Designing a minibinder against a RapZ C-terminal domain

A tyrosine, part oily ring and part hydrogen-bonding hydroxyl, sits on a strand beside a helical patch rich in leucine. This is the binding site on the target, a RapZ C-terminal domain-containing protein from Planctomycetota. The structures and the effects on binding described here are computed estimates, not laboratory measurements.

Target sequence: MDRPRRLTLMTFGFKYGSPNTNYYFDVSFLKNPAREAQWGLFASPDETMREWVLSQPLCQSFLDTAVPLIRLLLEADDDVRIGLGCNSGRHRSVIVANELARRLKDDNVCVRIVNREEVVQ

Starting binder, 76 residues: MSKELKSASLKFKITSDNDDEESFLAIQFAAFLLNILKKHSNKKIIKKIKSLAKKLAKIFPDNKEAQKIFKEIKKI

Co-folded model of the target and the binder:
Amino acid sequence: MDRPRRLTLMTFGFKYGSPNTNYYFDVSFLKNPAREAQWGLFASPDETMREWVLSQPLCQSFLDTAVPLIRLLLEADDDVRIGLGCNSGRHRSVIVANELARRLKDDNVCVRIVNREEVVQ
Amino acid sequence: MSKELKSASLKFKITSDNDDEESFLAIQFAAFLLNILKKHSNKKIIKKIKSLAKKLAKIFPDNKEAQKIFKEIKKI
Repeated sequence: MDRPRRLTLMTFGFKYGSPNTNYYFDVSFLKNPAREAQWGLFASPDETMREWVLSQPLCQSFLDTAVPLIRLLLEADDDVRIGLGCNSGRHRSVIVANELARRLKDDNVCVRIVNREEVVQ
Repeated sequence: MSKELKSASLKFKITSDNDDEESFLAIQFAAFLLNILKKHSNKKIIKKIKSLAKKLAKIFPDNKEAQKIFKEIKKI
């Protein structure tokens, strides 16, 4: 890559409409932390919830496969926008987006996350 | 996978497919590769897509629809 690439990861909830992105992944296959007794529906992701979601074997399989696919897109295009969706867009998609950003960060790639459904306090 | 869990996953989609979560991933990745191919015709990119399709076919060997797509990609 001879010039900087931009990657935008947009988290969204499917119940609130499709993302305005050329690509998306549906991460609804991951177990929903909002259904667990230790978290409520409106809890913000914390380190315990992050660890619980990321520890799912299918989450690791997804990440291991998605990273090379996204890197291929960044070779082909200098401005890549990808949606990451679950039903509400508040937990699973946000946790996965943050981990993808961590894995994809390098000197020539600017990674930005846009959490469409997050309420800022 | 329990019969109750498989039965619940079939409520919205009537399919004979019993490995829902892995099949869901395999089909998503196959569709993702096709979308890249629709938008990019560079020979270096196509070669890398074919290499990834070969890898994905090994990772997800049991999904017939995804395998069909991976085979088509490898022929390009």

The binder's second helix lies across the target's Tyr23, Phe25 and Asp26 and the neighboring hydrophobic surface, from Phe62 to Leu73. Its third helix runs past the target's Leu72 and Glu75. Each candidate is made from the best design so far and compared with it, and all edits are to the binder.

The first candidate combines Q28H, F32M and I49Y. On the target, Gln28 hydrogen-bonds to the Asp26 backbone, Phe32 lies against Tyr23, Phe25, Leu69 and Leu73, and Ile49 meets Leu72. The combination is predicted to be strongly unfavorable. The binder shifts, His28 loses the hydrogen bond and Met32 lets go of Leu73, although Tyr49 bonds to the Leu72 backbone. No single edit can be blamed.

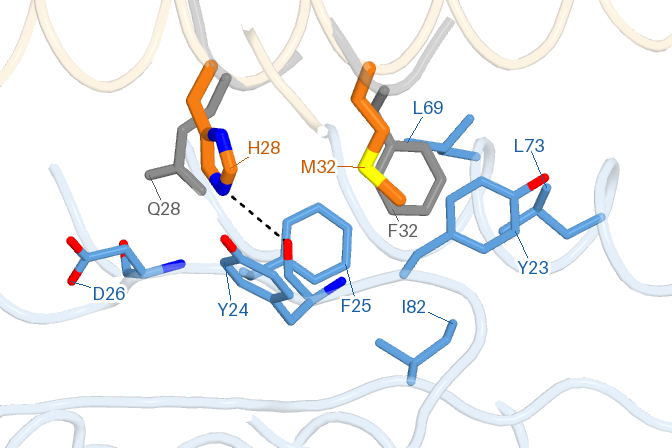
F32M and Q28H near the target's Tyr23, Phe25, Asp26, Leu69 and Leu73, with old side chains gray, new ones orange and target residues blue. The close-ups each come from a single predicted structure, whose polar contacts are dashed; a bond that most other predictions lack is treated as absent in the text.

I49M changes only the third-helix isoleucine that rests on the target's Leu72. Taken on its own, it appears to disfavor binding in the model. Methionine still reaches Leu72, but the binder's Ile45 no longer does. Contacts are also gained elsewhere, so the cause is uncertain; the stiffer isoleucine may support the local packing better.

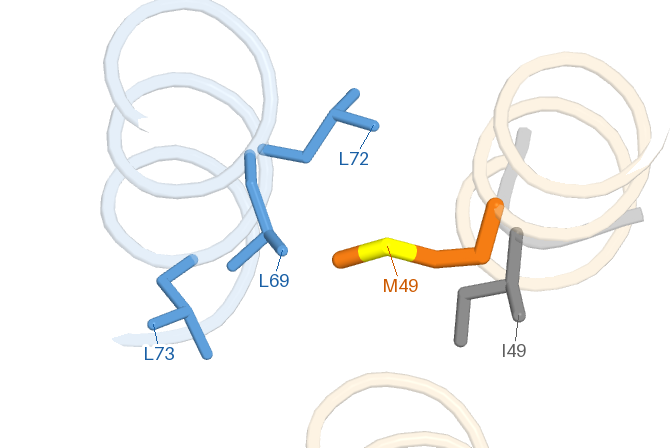
I49M beside the target's Leu69, Leu72 and Leu73.

Next come Q28H, N35Q and L56S together. Gln28 bonds to the target's Asp26, Asn35 leans on its Tyr23, and Leu56 just grazes its Thr65. Predicted binding after these edits is sharply reduced. The model cannot place the binder reliably, leaving no new contacts to interpret.

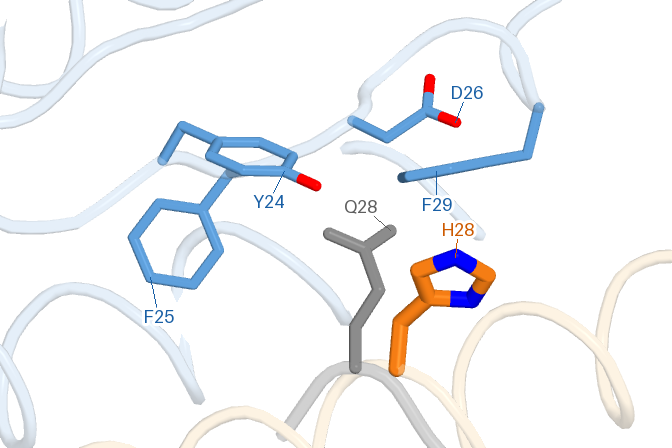
Q28H near the target's Phe25, Asp26 and Phe29.

Another candidate carries F32Y, N35E and I36K, all on the second helix. Phe32 occupies the hydrophobic patch, Asn35 touches the target's Tyr23, and Ile36 touches its Leu73. The computed effect is highly unfavorable, and the binder's position is again uncertain. Bringing a hydroxyl and charges to an oily surface could be costly, but the edits cannot be judged separately.

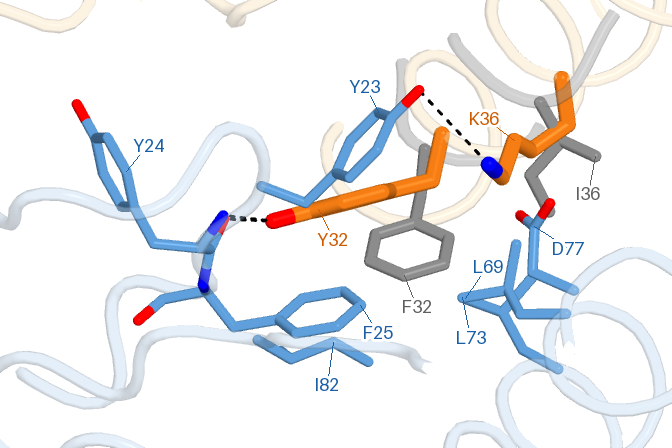
F32Y and I36K near the target's Tyr23, Phe25, Leu69 and Leu73.

L25Y replaces a second-helix leucine lying against the target's Phe29 and Phe62. By itself, it is predicted to weaken binding greatly. Tyrosine adds hydrogen bonds to the target's Thr65 and Ser61 backbone, but the binder shifts and loses contacts with Leu72, Glu75 and Ala76. The ring probably demands too much room, so a local gain disturbs the fit farther away.

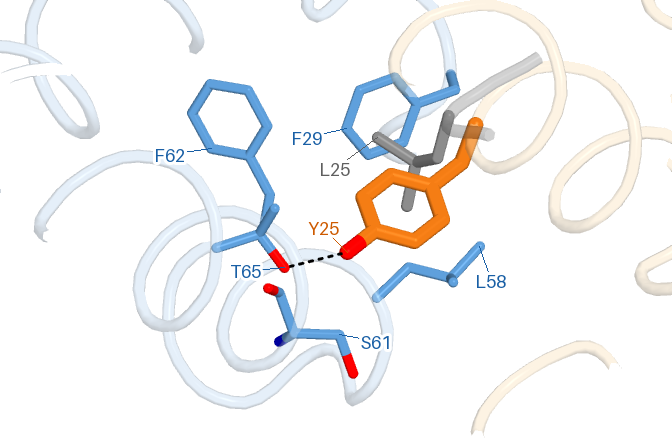
L25Y among the target's Phe29, Ser61, Phe62 and Thr65.

Q28V changes just the glutamine that bonds to the target's Asp26 backbone. Modelled binding falls steeply, and no dependable arrangement emerges. Valine has no side-chain group for that bond and is less suited to a helix. Since both His28 candidates also fare badly, the reach and amide of glutamine likely matter.

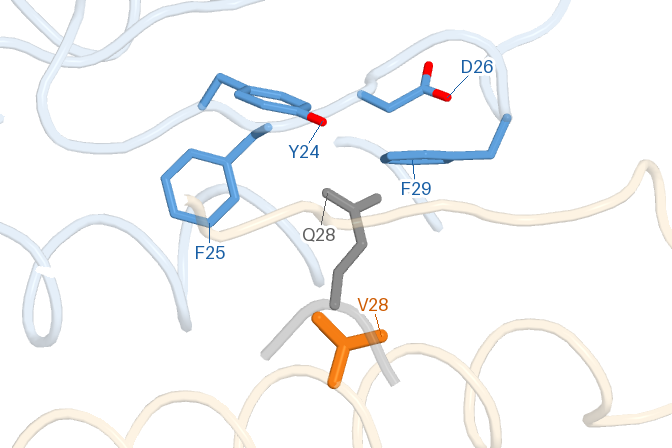
Q28V near the target's Phe25, Asp26 and Phe29.

I36S puts a small polar residue in place of the isoleucine touching the target's Leu73. The prediction is strongly unfavorable. Serine only brushes Tyr23 and Leu73, probably leaving hydrophobic surface poorly covered. The starting sequence remains the best design so far.

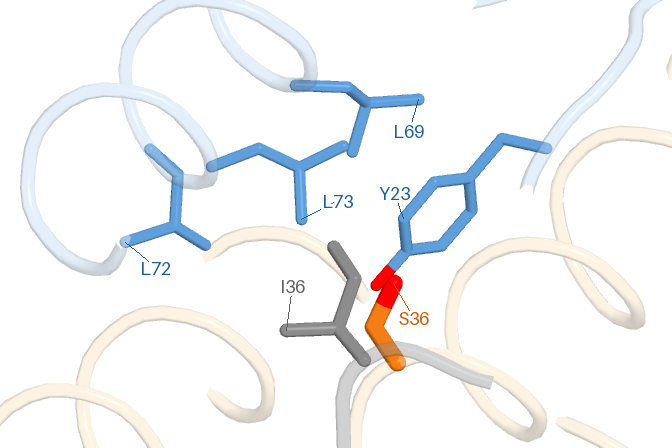
I36S near the target's Tyr23, Leu72 and Leu73.

L56I moves the branch point of a third-helix side chain that scarcely reaches the target's Thr65. Alone, it appears to favor binding in the model. Ile56 settles against Thr65 and Leu69, while the binder's Leu52 gains Pro68 and Leu69, and its His40 bonds to Asp77. The new shape seems to seat the helix more closely, and the edit is carried forward.

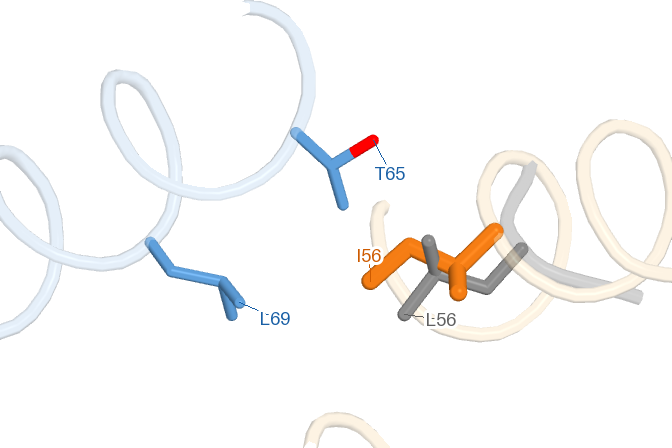
L56I beside the target's Thr65 and Leu69.

I36M lengthens a side chain that now only skims the target's Tyr23 and Leu73. Predicted binding improves. Met36 touches Tyr23, Leu72 and Leu73, and the binder's Asn35 gains a hydrogen bond to the target's Asn22 backbone. A long, flexible nonpolar chain plausibly fills space that serine leaves empty. The best design so far now carries L56I and I36M.

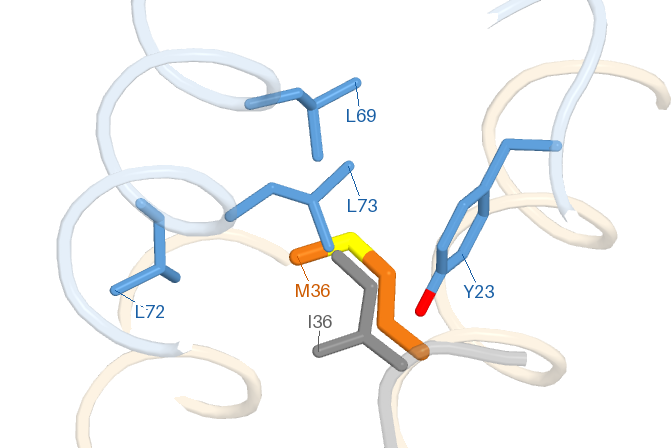
I36M near the target's Tyr23, Leu72 and Leu73.

F29S removes the binder ring nestled among the target's Phe25, Phe62, Thr65, Ala66 and Leu69. The computed effect is unfavorable. Serine retains only a faint contact with Thr65, so the likely cost is an unfilled hydrophobic pocket.

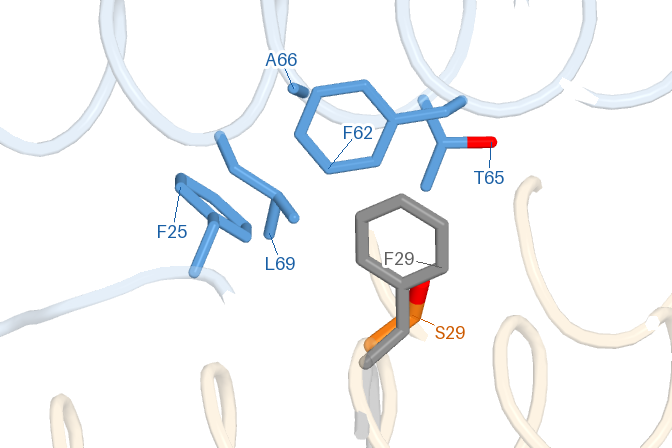
F29S among the target's Phe25, Phe62, Thr65, Ala66 and Leu69.

H40F alters a loop histidine that touches the target's Ala76 and hydrogen-bonds to its Asp77. Taken on its own, it appears binding-neutral in the prediction and is not kept. Phenylalanine gives up Asp77 but lies against Leu73 and Ala76, perhaps an even trade of polar for nonpolar contact.

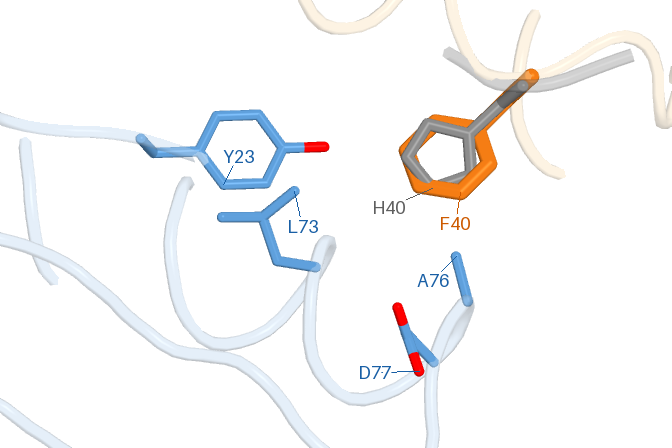
H40F near the target's Leu73, Ala76 and Asp77.

K39D reverses the charge of a second-helix residue resting on the target's Tyr23. Predicted binding is essentially unchanged, and the edit is set aside. Aspartate hydrogen-bonds to the tyrosine, which may compensate for losing contact with the long lysine chain.

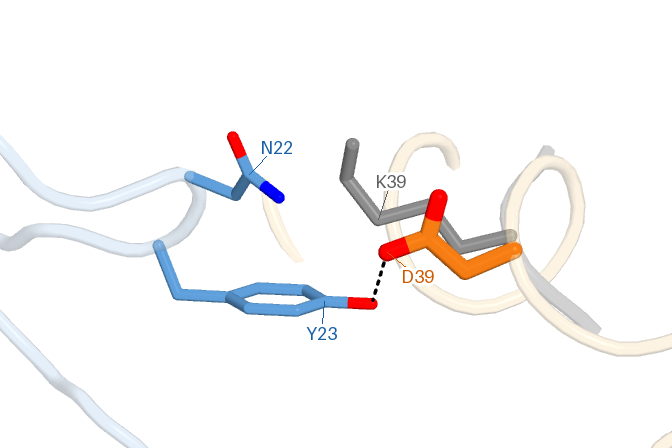
K39D beside the target's Asn22 and Tyr23.

N35D introduces a negative charge where asparagine touches the target's Tyr23 and bonds to its Asn22 backbone. The model shows no appreciable effect, so Asn35 stays. Aspartate makes only glancing contact with either residue, suggesting that the lost bond contributes little.

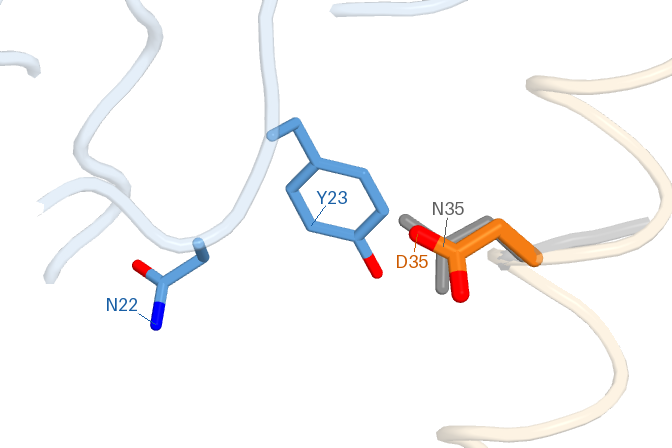
N35D beside the target's Asn22 and Tyr23.

L33A trims a second-helix leucine that meets the target's Leu69. In isolation, it is predicted to be neutral and is not adopted. Alanine makes no lasting contact with the target, but the binder's Phe29, Phe32 and Ile56 also border Leu69 and may cover it well enough.

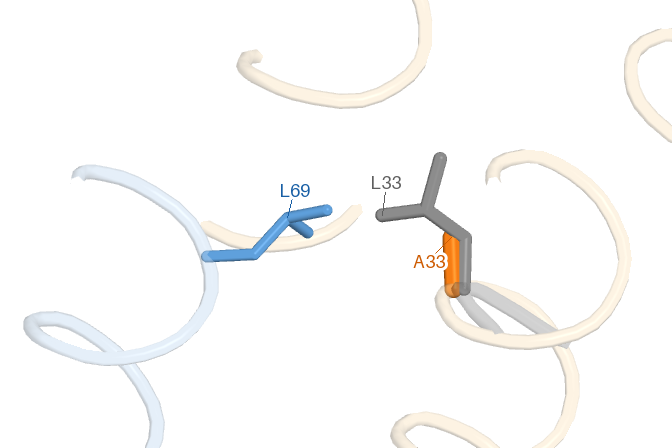
L33A near the target's Leu69.

M1V changes the binder's first residue, which has no consistent contact with the target. Computed binding stays about the same, and Met1 is retained. Valine does not engage the target either, which probably explains the result.

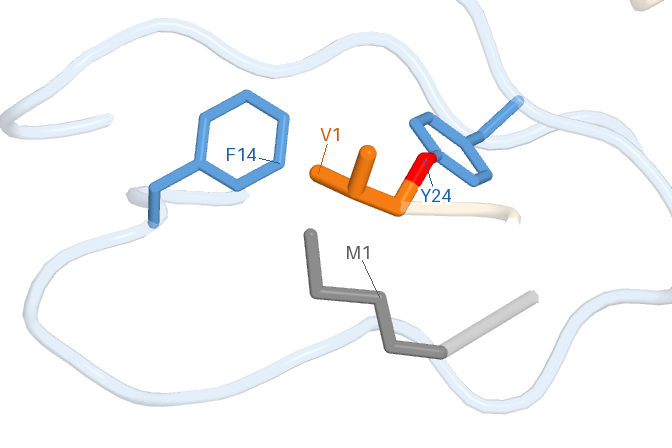
M1V, with the old binder overlaid on the new pose, shown with the target's Phe14 and Tyr24.

The next candidate joins L5K, K6Y and L33F. Leu5 and Lys6, on the first helix, lie outside the interface, while Leu33 touches the target's Leu69. The set is predicted to be unfavorable. Phe33 still meets Leu69, but the binder's Glu22, Gln28 and Met36 lose contact with the target's Leu58, Phe25 and Tyr23, respectively. Crowding by the ring or a disturbance of the binder's own fold could be responsible.

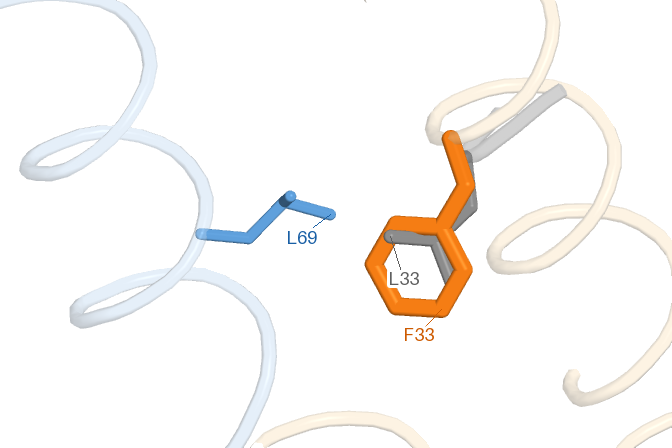
L33F near the target's Leu69.

L25M returns to the leucine against the target's Phe29 and Phe62. On its own, it appears neutral in the model, and leucine is kept. Methionine preserves both contacts and also reaches Ser61. Its flexible chain can presumably adapt where the tyrosine ring cannot.

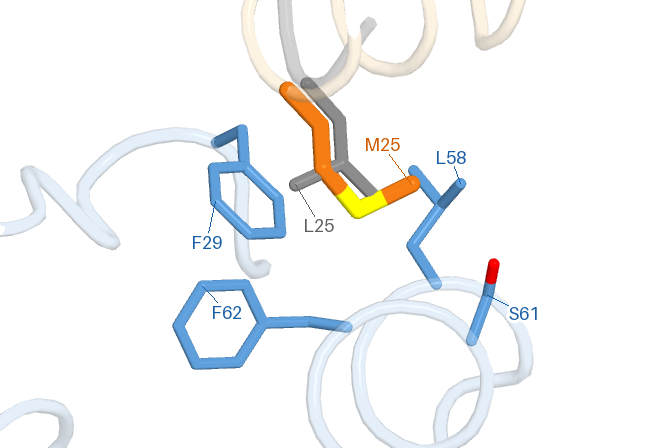
L25M among the target's Phe29, Leu58, Ser61 and Phe62.

N35K, K39D and H40F are then made together. Asn35 bonds to the target's Asn22, both Asn35 and Lys39 touch its Tyr23, and His40 meets its Ala76 and Asp77. Predicted binding improves, and all three edits are kept. Lys35 bonds to Asn22 and lies along Tyr23, Asp39 bonds to both, and Phe40 covers Leu73 and Ala76. The binder's Phe60 also reaches the target's Ser61 and Thr65. K39D and H40F are each neutral alone, and N35K is untested alone, so the credit belongs to the set. Lys35 and Asp39, a helical turn apart, may help position each other.

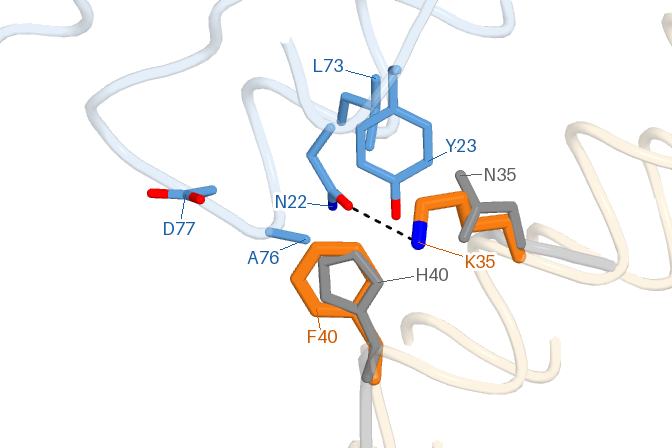
H40F and N35K near the target's Asn22, Tyr23, Leu73, Ala76 and Asp77.

This candidate is the best overall. With N35K, I36M, K39D, H40F and L56I, it is predicted to bind far better than the starting design, and its interface is modelled with confidence.

Final binder: MSKELKSASLKFKITSDNDDEESFLAIQFAAFLLKMLKDFSNKKIIKKIKSLAKKIAKIFPDNKEAQKIFKEIKKI

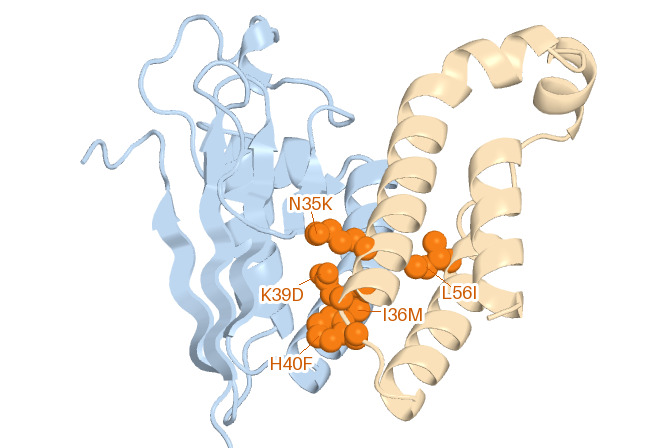
The final complex, with the target pale blue, the binder pale orange and side chains that differ from the start as orange spheres.

The predictions favor a binder that covers the target's hydrophobic surface with closely fitting side chains. On the binder, that means phenylalanine at 29, leucine or methionine at 25, methionine at 36, and isoleucine at 49 and 56. Phe32 is also centrally placed, although it is only ever changed alongside other residues. Along the target's strand and loop, the predictions favor Gln28 for the Asp26 backbone, and Lys35 with Asp39 for Asn22 and Tyr23, accompanied by Phe40 over Leu73 and Ala76. The binder's Lys48 forms a salt bridge with the target's Glu75, but its value is untested, while position 33 tolerates alanine.

The same predictions argue against serine at 29 or 36, tyrosine at 25, methionine at 49 and giving up glutamine at 28. On this target, added hydrogen bonds are not expected to make up for a side chain that moves the helices off the hydrophobic patch.